Engineer: How can a small protein grip a site where nonpolar side chains and a strand's backbone lie among charged residues? The target is ribonuclease P protein component 1 from Thermoproteota.

Its sequence is: MKINKKNLIYHEIIGLYVCIVKHLDPSIEGKCGKILYETKNTIIIETNKGKATILKKGAIFEIKIDNERVVVLGDNLIGRPEDRIKKILK

The starting 81-residue minibinder is: GRYRFILVAANGELIADETKEVNSEKEITEAMMNIWMKPAKVTDEEKEASKPSGGLLAMILANKRLIAKYDNPVIMVIKEQ

Backbone model:
Amino acid sequence: MKINKKNLIYHEIIGLYVCIVKHLDPSIEGKCGKILYETKNTIIIETNKGKATILKKGAIFEIKIDNERVVVLGDNLIGRPEDRIKKILK
Amino acid sequence: GRYRFILVAANGELIADETKEVNSEKEITEAMMNIWMKPAKVTDEEKEASKPSGGLLAMILANKRLIAKYDNPVIMVIKEQ
């Protein structure tokens, strides 16, 4: 299964570039970076100032896929990739 | 510039599709939030209550309403020209 805009949240997002458009913690708004890995409740991104751990809950993320922007609420990305992918199988 | 905002569920179901003239990143963010809030029937009172959070609380509310009907919506933002 290949990554596309409609199944992004069911697939692995590691390696994609993300910006935090809005967050309940305003100190991290505007941070951008490559997603290094994720946990159930967080993503870890590589910014130009180092690694940042970002809570998924309460975030509006913009993920760049090819030349397009895909905007998703982090609340919809809660869970590990393997658990999210199970929802779209069979 | 001219931007198309497509709100779609993970199963491919189209929820909204709007094209707007926007001229800054701030306007893109505002347009995106409005297209998310409209099908969720976010009221003017709820939007007003969300202003201290820059609209974020209204977006979270809108998402809760949308996921009751649609599986995991996203917005695609496409520059048209």
């Amino acid at each position: 299964m290949k990554i596309n805009k409609k199944n992004l949240i069911y697939h692995e997002i590691i390696g994609l570039y993300v910006c935090i458009v809005k967050h309940l913690d305003p100190s991290i708004e505007g941070k951008c970076g490559k997603i290094l890995y994720e946990t159930k409740n967080t993503i870890i991104i590589e910014t130009n100032k180092g690694k940042a751990t970002i809570l998924k809950k309460g975030a509006i993320f913009e993920i760049k896929i090819d030349n397009e922007r895909v905007v998703v609420l982090g609340d919809n990305l809660i869970g590990r990739p393997e658990d999210r992918i199970k929802k779209i199988l069979k | 510039g001219r931007y198309r905002f497509i709100l779609v569920a993970a199963n491919g179901e189209l929820i909204a599709d709007e094209t707007k003239e926007v001229n800054s990143e701030k306007e893109i963010t505002e347009a995106m939030m409005n297209i998310w809030m409209k099908p969720a029937k976010v009221t003017d009172e709820e939007k007003e209550a969300s202003k201290p959070s820059g609209g974020l609380l209204a977006m979270i509310l809108a998402n809760k309403r949308l996921i009751a009907k649609y599986d995991n919506p996203v917005i695609m933002v496409i520059k048209e020209q």

Analyst: All structures and outcomes here are predictions, with no measurements behind them. Initially, binder strand 3 pairs with the target's backbone at R69 and V71, while helices 1 and 3 cover nearby side chains. Each variant carries substitutions in the binder and is compared with the incumbent, the best design so far.

Engineer: Would G54→P + N63→Q make the binder better?

Analyst: Probably not; it looks far worse, with no reliable placement. On helix 3, N63 touches target L73 and hydrogen-bonds to target N76. Glutamine may overreach that partner, or proline may strain the loop near target K22.

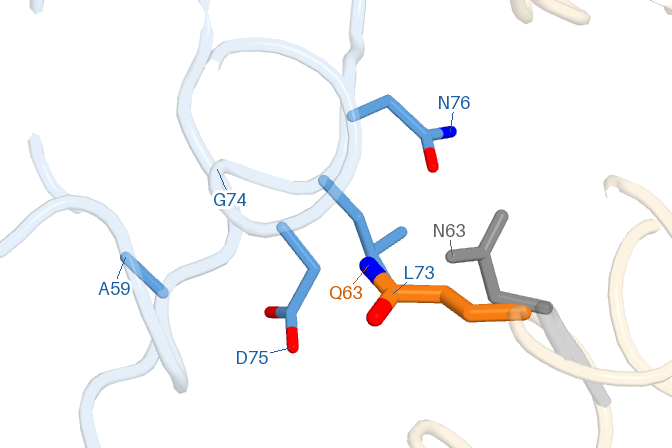
N63→Q overlaid on the earlier pose near target L73 and N76, with the old side chain gray, the new one orange and target residues blue. The close-ups each come from a single predicted structure, whose polar contacts are dashed; some don't hold up in repeat predictions, and the text doesn't count them.

Engineer: Can you tell me whether I28→V + V74→R improves or worsens predicted binding?

Analyst: It worsens it greatly, leaving the binder's position uncertain. I28 on helix 1 only grazes target R69, but V74 on strand 3 rests against target V70 and V72, where a long, charged arginine plausibly fits badly.

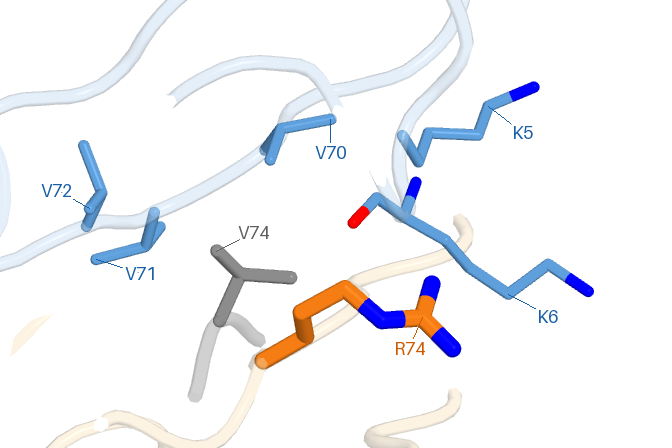
V74→R overlaid on the earlier pose near target V70 and V72.

Engineer: Suppose W36→A + I67→M is introduced. What happens to binding?

Analyst: It is predicted to weaken sharply, and no dependable complex emerges. W36 on helix 1 covers target L73, a nonpolar contact alanine probably cannot reach. Changing I67, on helix 3 at the fringe of target N76, may also contribute.

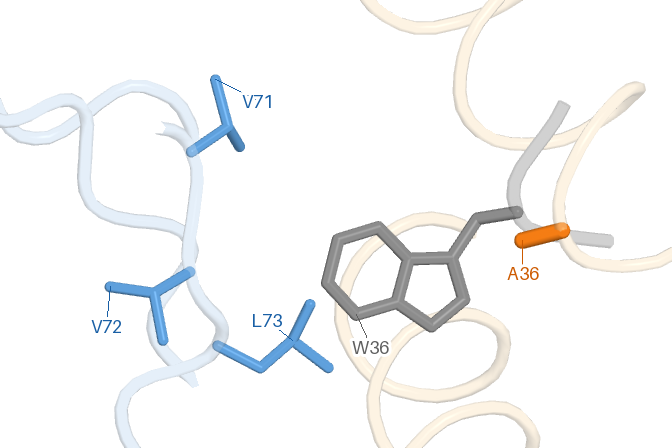
W36→A overlaid on the earlier pose near target V71 and L73.

Engineer: Would E25→W + V74→E help?

Analyst: Probably not; it looks much worse and has no clear docking position. Tryptophan cannot keep the salt bridge from helix 1 to target R69, though it removes a like charge near target E62. Glutamate at 74 also puts charge where valine meets target valines.

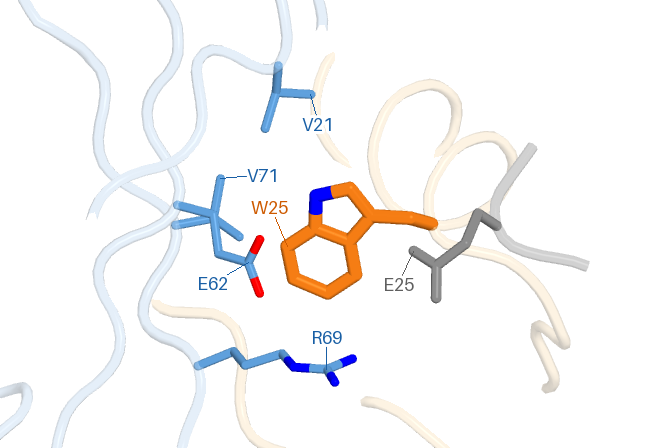
E25→W near target E62 and R69.

Engineer: Does K20→R + V77→T improve or worsen predicted binding?

Analyst: It improves it greatly, and this becomes the incumbent. Position 20, on strand 2, has no lasting target contact either way. V77 pairs with the backbone of target R69, whereas T77 lies against target K5 and E68, charged neighbours that may suit its hydroxyl.

Strand 3 apparently slips by one residue: binder M76 and I78 now pair with target V71 and R69, and binder V74 leaves its valine partners. Neither substitution is seen alone.

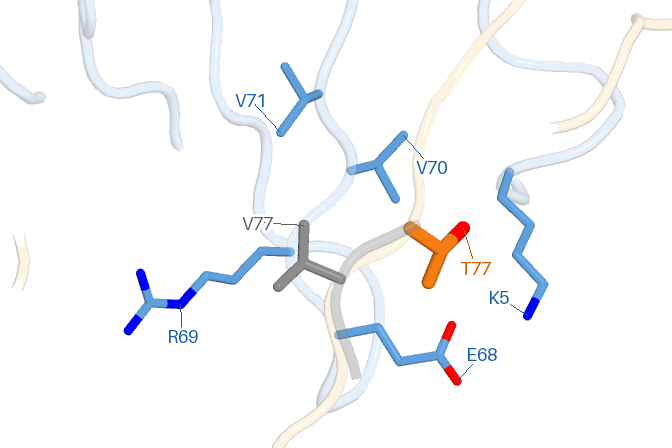
V77→T near target K5, E68 and R69.

Engineer: Suppose I75→M + T77→V comes next. What happens?

Analyst: Binding is expected to weaken. I75 contacts target K5, I9 and V72; M75 instead pairs with the backbone of target V71, and V77 with that of target R69. The starting strand alignment, or register, returns, which may explain the loss.

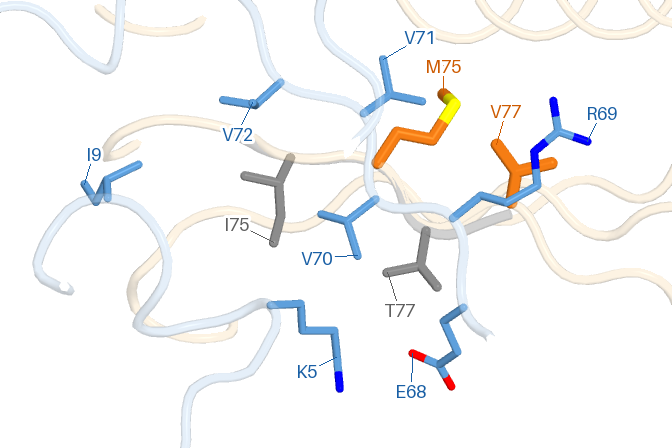
I75→M + T77→V near target K5, I9, R69 and V71.

Engineer: Would I28→E + N63→W make a better binder?

Analyst: Probably not; it looks far worse, without a trustworthy pose. Glutamate near target R69 might seem attractive, but tryptophan replaces the small amide bonded to target N76 with a ring that may crowd the interface.

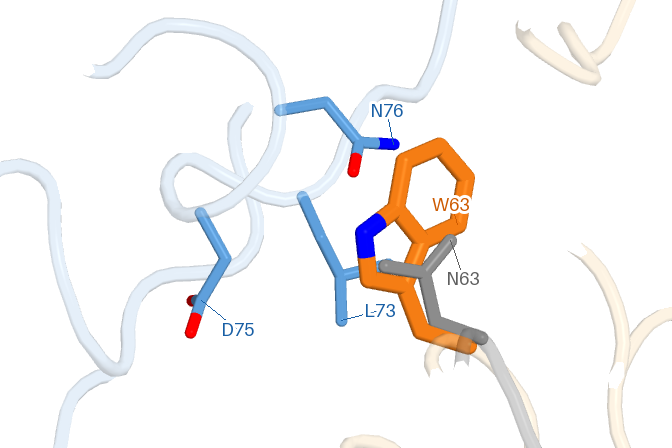
N63→W overlaid on the earlier pose near target L73, D75 and N76.

Engineer: Is predicted binding better or worse with I67→V + T77→V?

Analyst: Worse. Position 67 still just brushes target N76, while V77 trades threonine's contacts with target K5 and E68 for backbone pairing with target R69. The old register again accompanies valine despite binder R20, suggesting that position 77 helps set the alignment.

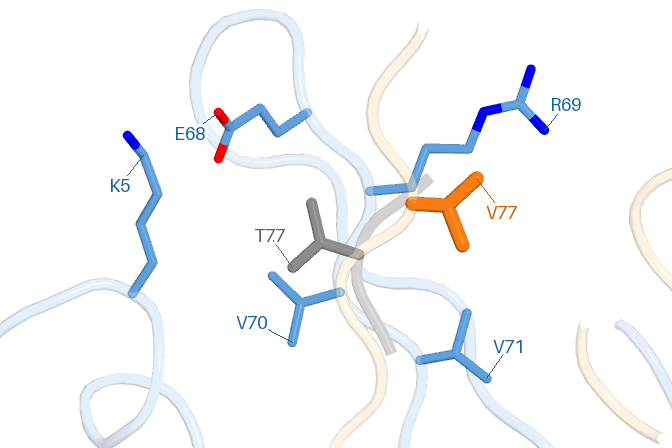
T77→V near target K5, E68 and R69.

Engineer: What would happen with V74→K + I78→V?

Analyst: Predicted binding falls steeply, and the placement is unresolved. V74 now only skims target N76, but I78 pairs with target R69 and leans on target R69 and V71. Valine may fill that space poorly, or the added lysine charge may be unwelcome.

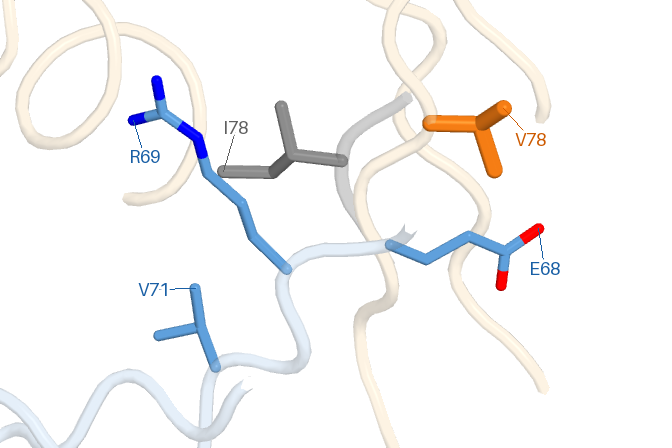
I78→V overlaid on the earlier pose near target R69 and V71.

Engineer: Would G54→Q + T77→E improve the binder?

Analyst: Probably not; it looks about unchanged, so the incumbent stays. Q54 gains a hydrogen bond to target K22. E77 keeps threonine's neighbours and forms a salt bridge with target K5, but sits near negative target E68, so attraction and repulsion may cancel.

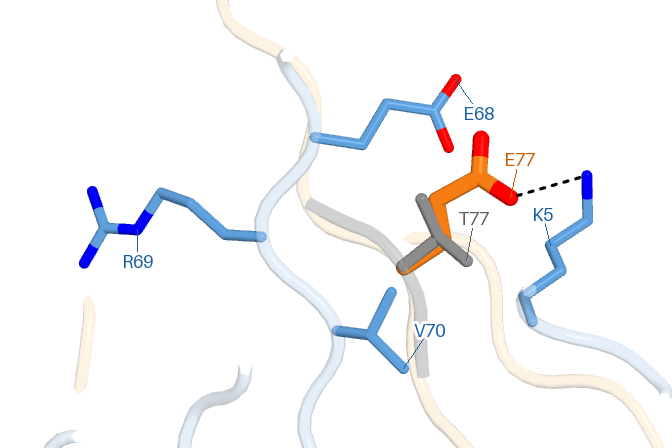
T77→E near target K5 and E68.

Engineer: Can you tell me whether L56→T + T77→D helps or hurts?

Analyst: It hurts predicted binding badly, with no convincing arrangement. L56 on helix 3 nestles among target K22, H23, L24, G58 and I60, a patch that smaller, polar threonine probably covers poorly. Aspartate may also be repelled by target E68.

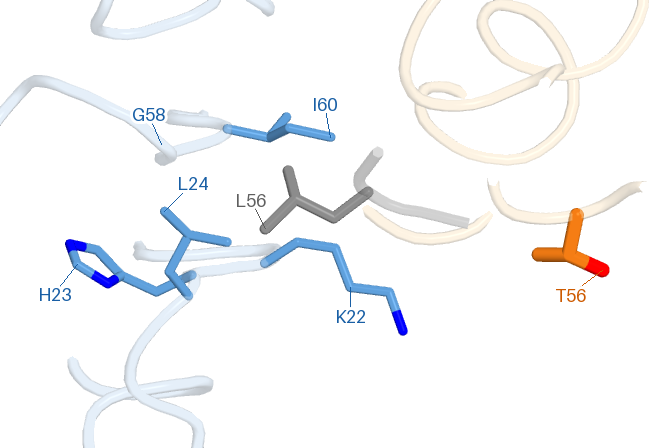
L56→T overlaid on the earlier pose near target K22, L24 and I60.

Engineer: Suppose the binder takes I67→V + I78→M. What follows?

Analyst: Much weaker binding is expected. Position 67 stays marginal, while M78 loses isoleucine's hold on target R69 and V71, and binder M76 loses its backbone pairing. Branched isoleucine may brace this strand better than flexible methionine.

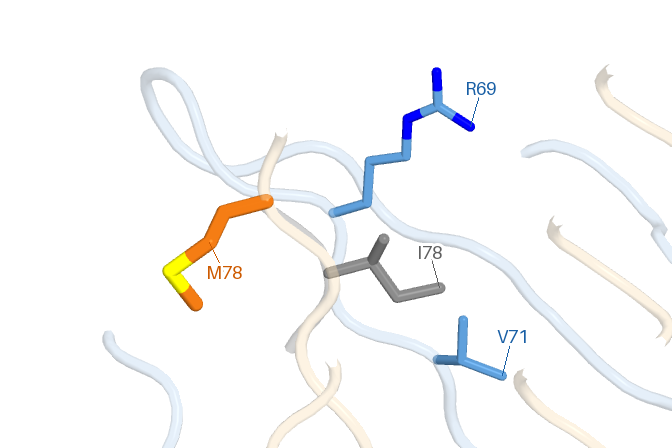
I78→M near target R69 and V71.

Engineer: Would L56→V + L57→E be an improvement?

Analyst: Probably not; it looks far worse and cannot be placed with confidence. Valine shortens the side chain reaching target I60, and glutamate puts charge where L57 grazes nonpolar target L24. Either could be responsible.

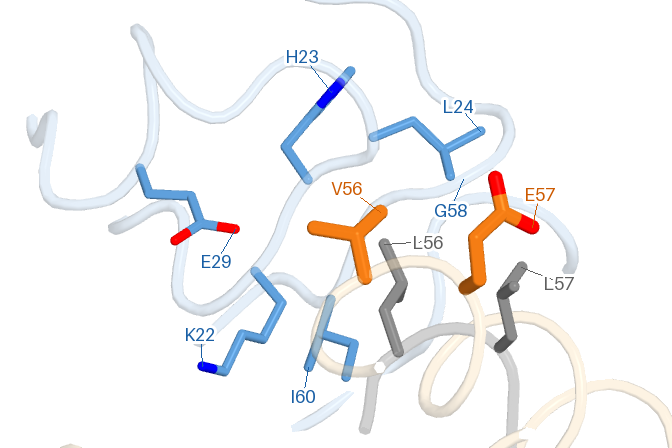
L56→V + L57→E overlaid on the earlier pose near target L24, E29 and I60.

Engineer: Does L56→V + I75→M strengthen or weaken modelled binding?

Analyst: It weakens it greatly, and the binder shifts. V56 keeps most of leucine's neighbours but loses target I60. M75 again exchanges side-chain contacts for backbone pairing with target V71, displacing binder M76, so both regions may suffer.

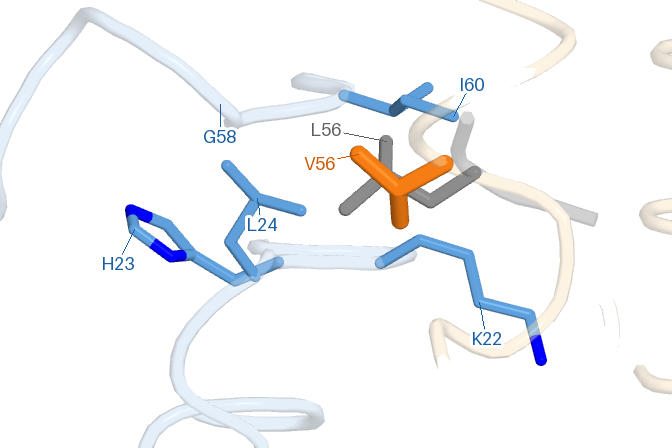
L56→V near target K22, L24 and I60.

Engineer: If N23→D + T77→I is introduced, what happens?

Analyst: Binding is predicted to drop sharply. Loop position 23 makes no persistent contact before or after. The pose moves, and I77 leaves target K5 and E68 to pair with target V71. Like valine, nonpolar isoleucine seems to favor another alignment.

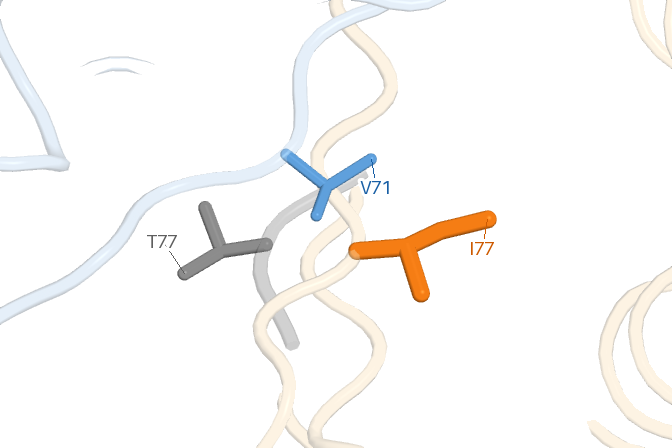
T77→I near target V71, with the old binder overlaid on the new pose.

Engineer: Would N23→S + I75→N make the binder better?

Analyst: Probably, yes, and it becomes the incumbent. S23 has no stable target contact. N75 keeps isoleucine's contact with target I9, meets target V70 and hydrogen-bonds to the backbone of target K6. Binder V8, A10 and P73 gain target K6, I88 and Y10, respectively. The amide plausibly secures the target's loop, though serine may contribute indirectly.

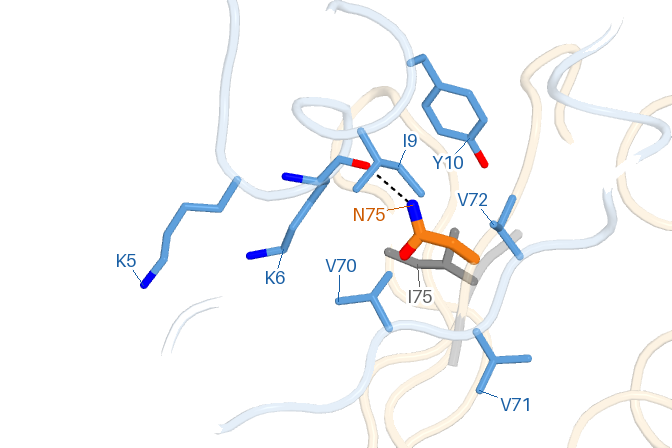
I75→N near target K6, I9 and V70.

Engineer: Can you tell me whether P73→L + N75→M improves or worsens things?

Analyst: It worsens predicted binding greatly. Loop residue P73 fits against target Y10, N76 and I88, whereas leucine hardly reaches the target. M75 swaps the bond to target K6 for pairing with target V71. Proline's rigidity and asparagine's amide may both matter.

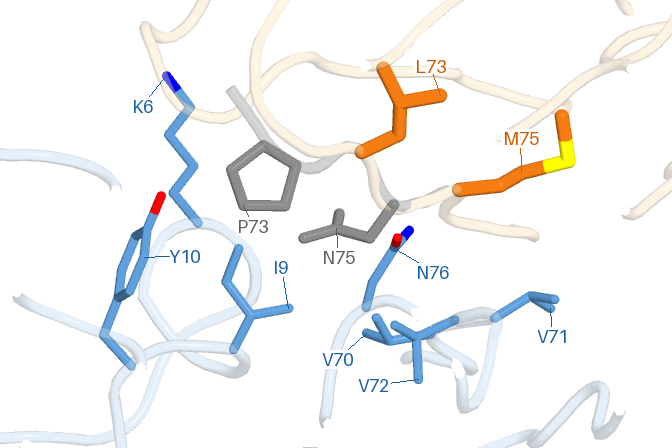
P73→L + N75→M near target K6, Y10, V71 and N76.

Engineer: Suppose G54→Q + I78→Y is introduced. How does binding respond?

Analyst: It is expected to weaken greatly. Yet Q54 hydrogen-bonds to target K22, and Y78 keeps its backbone pairing while adding a hydrogen bond to target E62. These local contacts don't explain the result; losses elsewhere, at target K6 and I88, might.

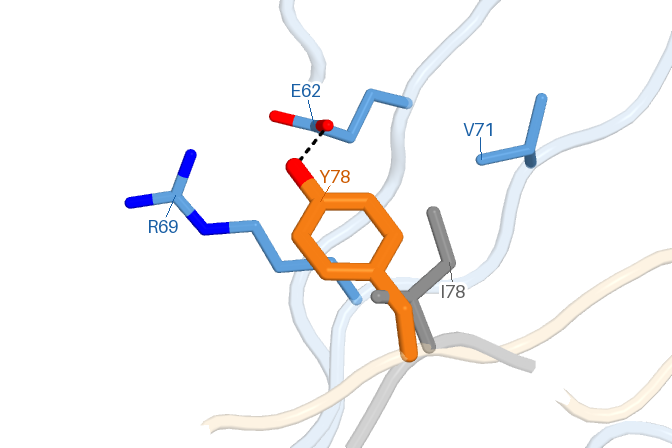
I78→Y near target E62, R69 and V71.

Engineer: Would L56→D + N63→I help the binder?

Analyst: Probably not; it looks far worse, and the pose changes. D56 forms a salt bridge with target K22 but abandons leucine's other contacts and approaches negative target E29. I63 touches target I60 and L73 but loses the hydrogen bond to target N76. The gains apparently cannot repay the losses.

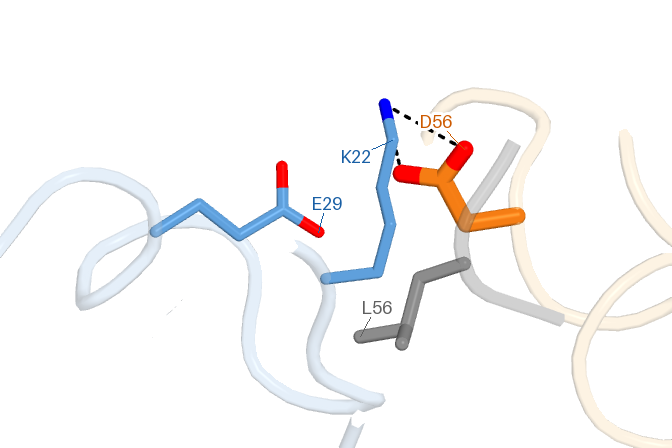
L56→D near target K22 and E29, with the old binder overlaid on the new pose.

Engineer: Which design is best overall?

Analyst: The one carrying K20→R + N23→S + I75→N + V77→T, predicted to be far better than the start, with a confidently modelled interface.

Its sequence is: GRYRFILVAANGELIADETREVSSEKEITEAMMNIWMKPAKVTDEEKEASKPSGGLLAMILANKRLIAKYDNPVNMTIKEQ

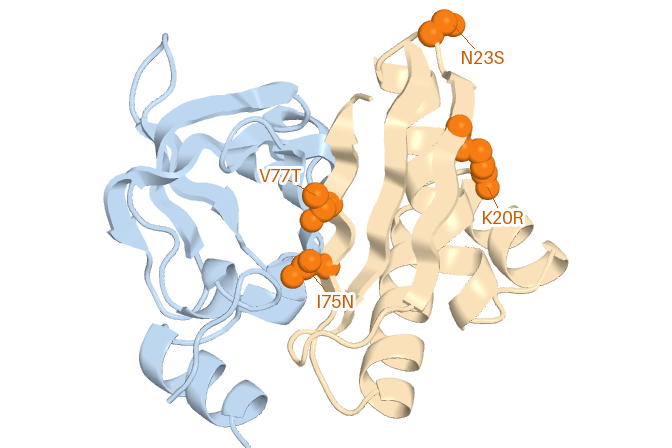
The final complex, with the target pale blue, the binder pale orange and side chains that differ from the start as orange spheres.

Engineer: What does this target want from a binder?

Analyst: The predictions favor a strand whose M76 and I78 pair with target V71 and R69. They prefer asparagine at 75, reaching the backbone of target K6, and polar threonine at 77 beside target E68, where glutamate also seems tolerated. Isoleucine at 78 and proline at 73 supply the flanking nonpolar contacts.

On the helices, they favor leucine at 56 spanning target K22 to L24 and I60, tryptophan at 36 over target V71 and L73, and asparagine at 63 bonded to target N76. Binder E25, D71 and K79 add salt bridges to target R69, K90 and E68, respectively.

Because substitutions come in pairs, individual blame is uncertain, but the predictions argue against shortening binder residue 56, enlarging 63, charging 74, placing methionine at 75 or valine or isoleucine at 77, and replacing I78. An extra hydrogen bond or salt bridge does not by itself make a better design.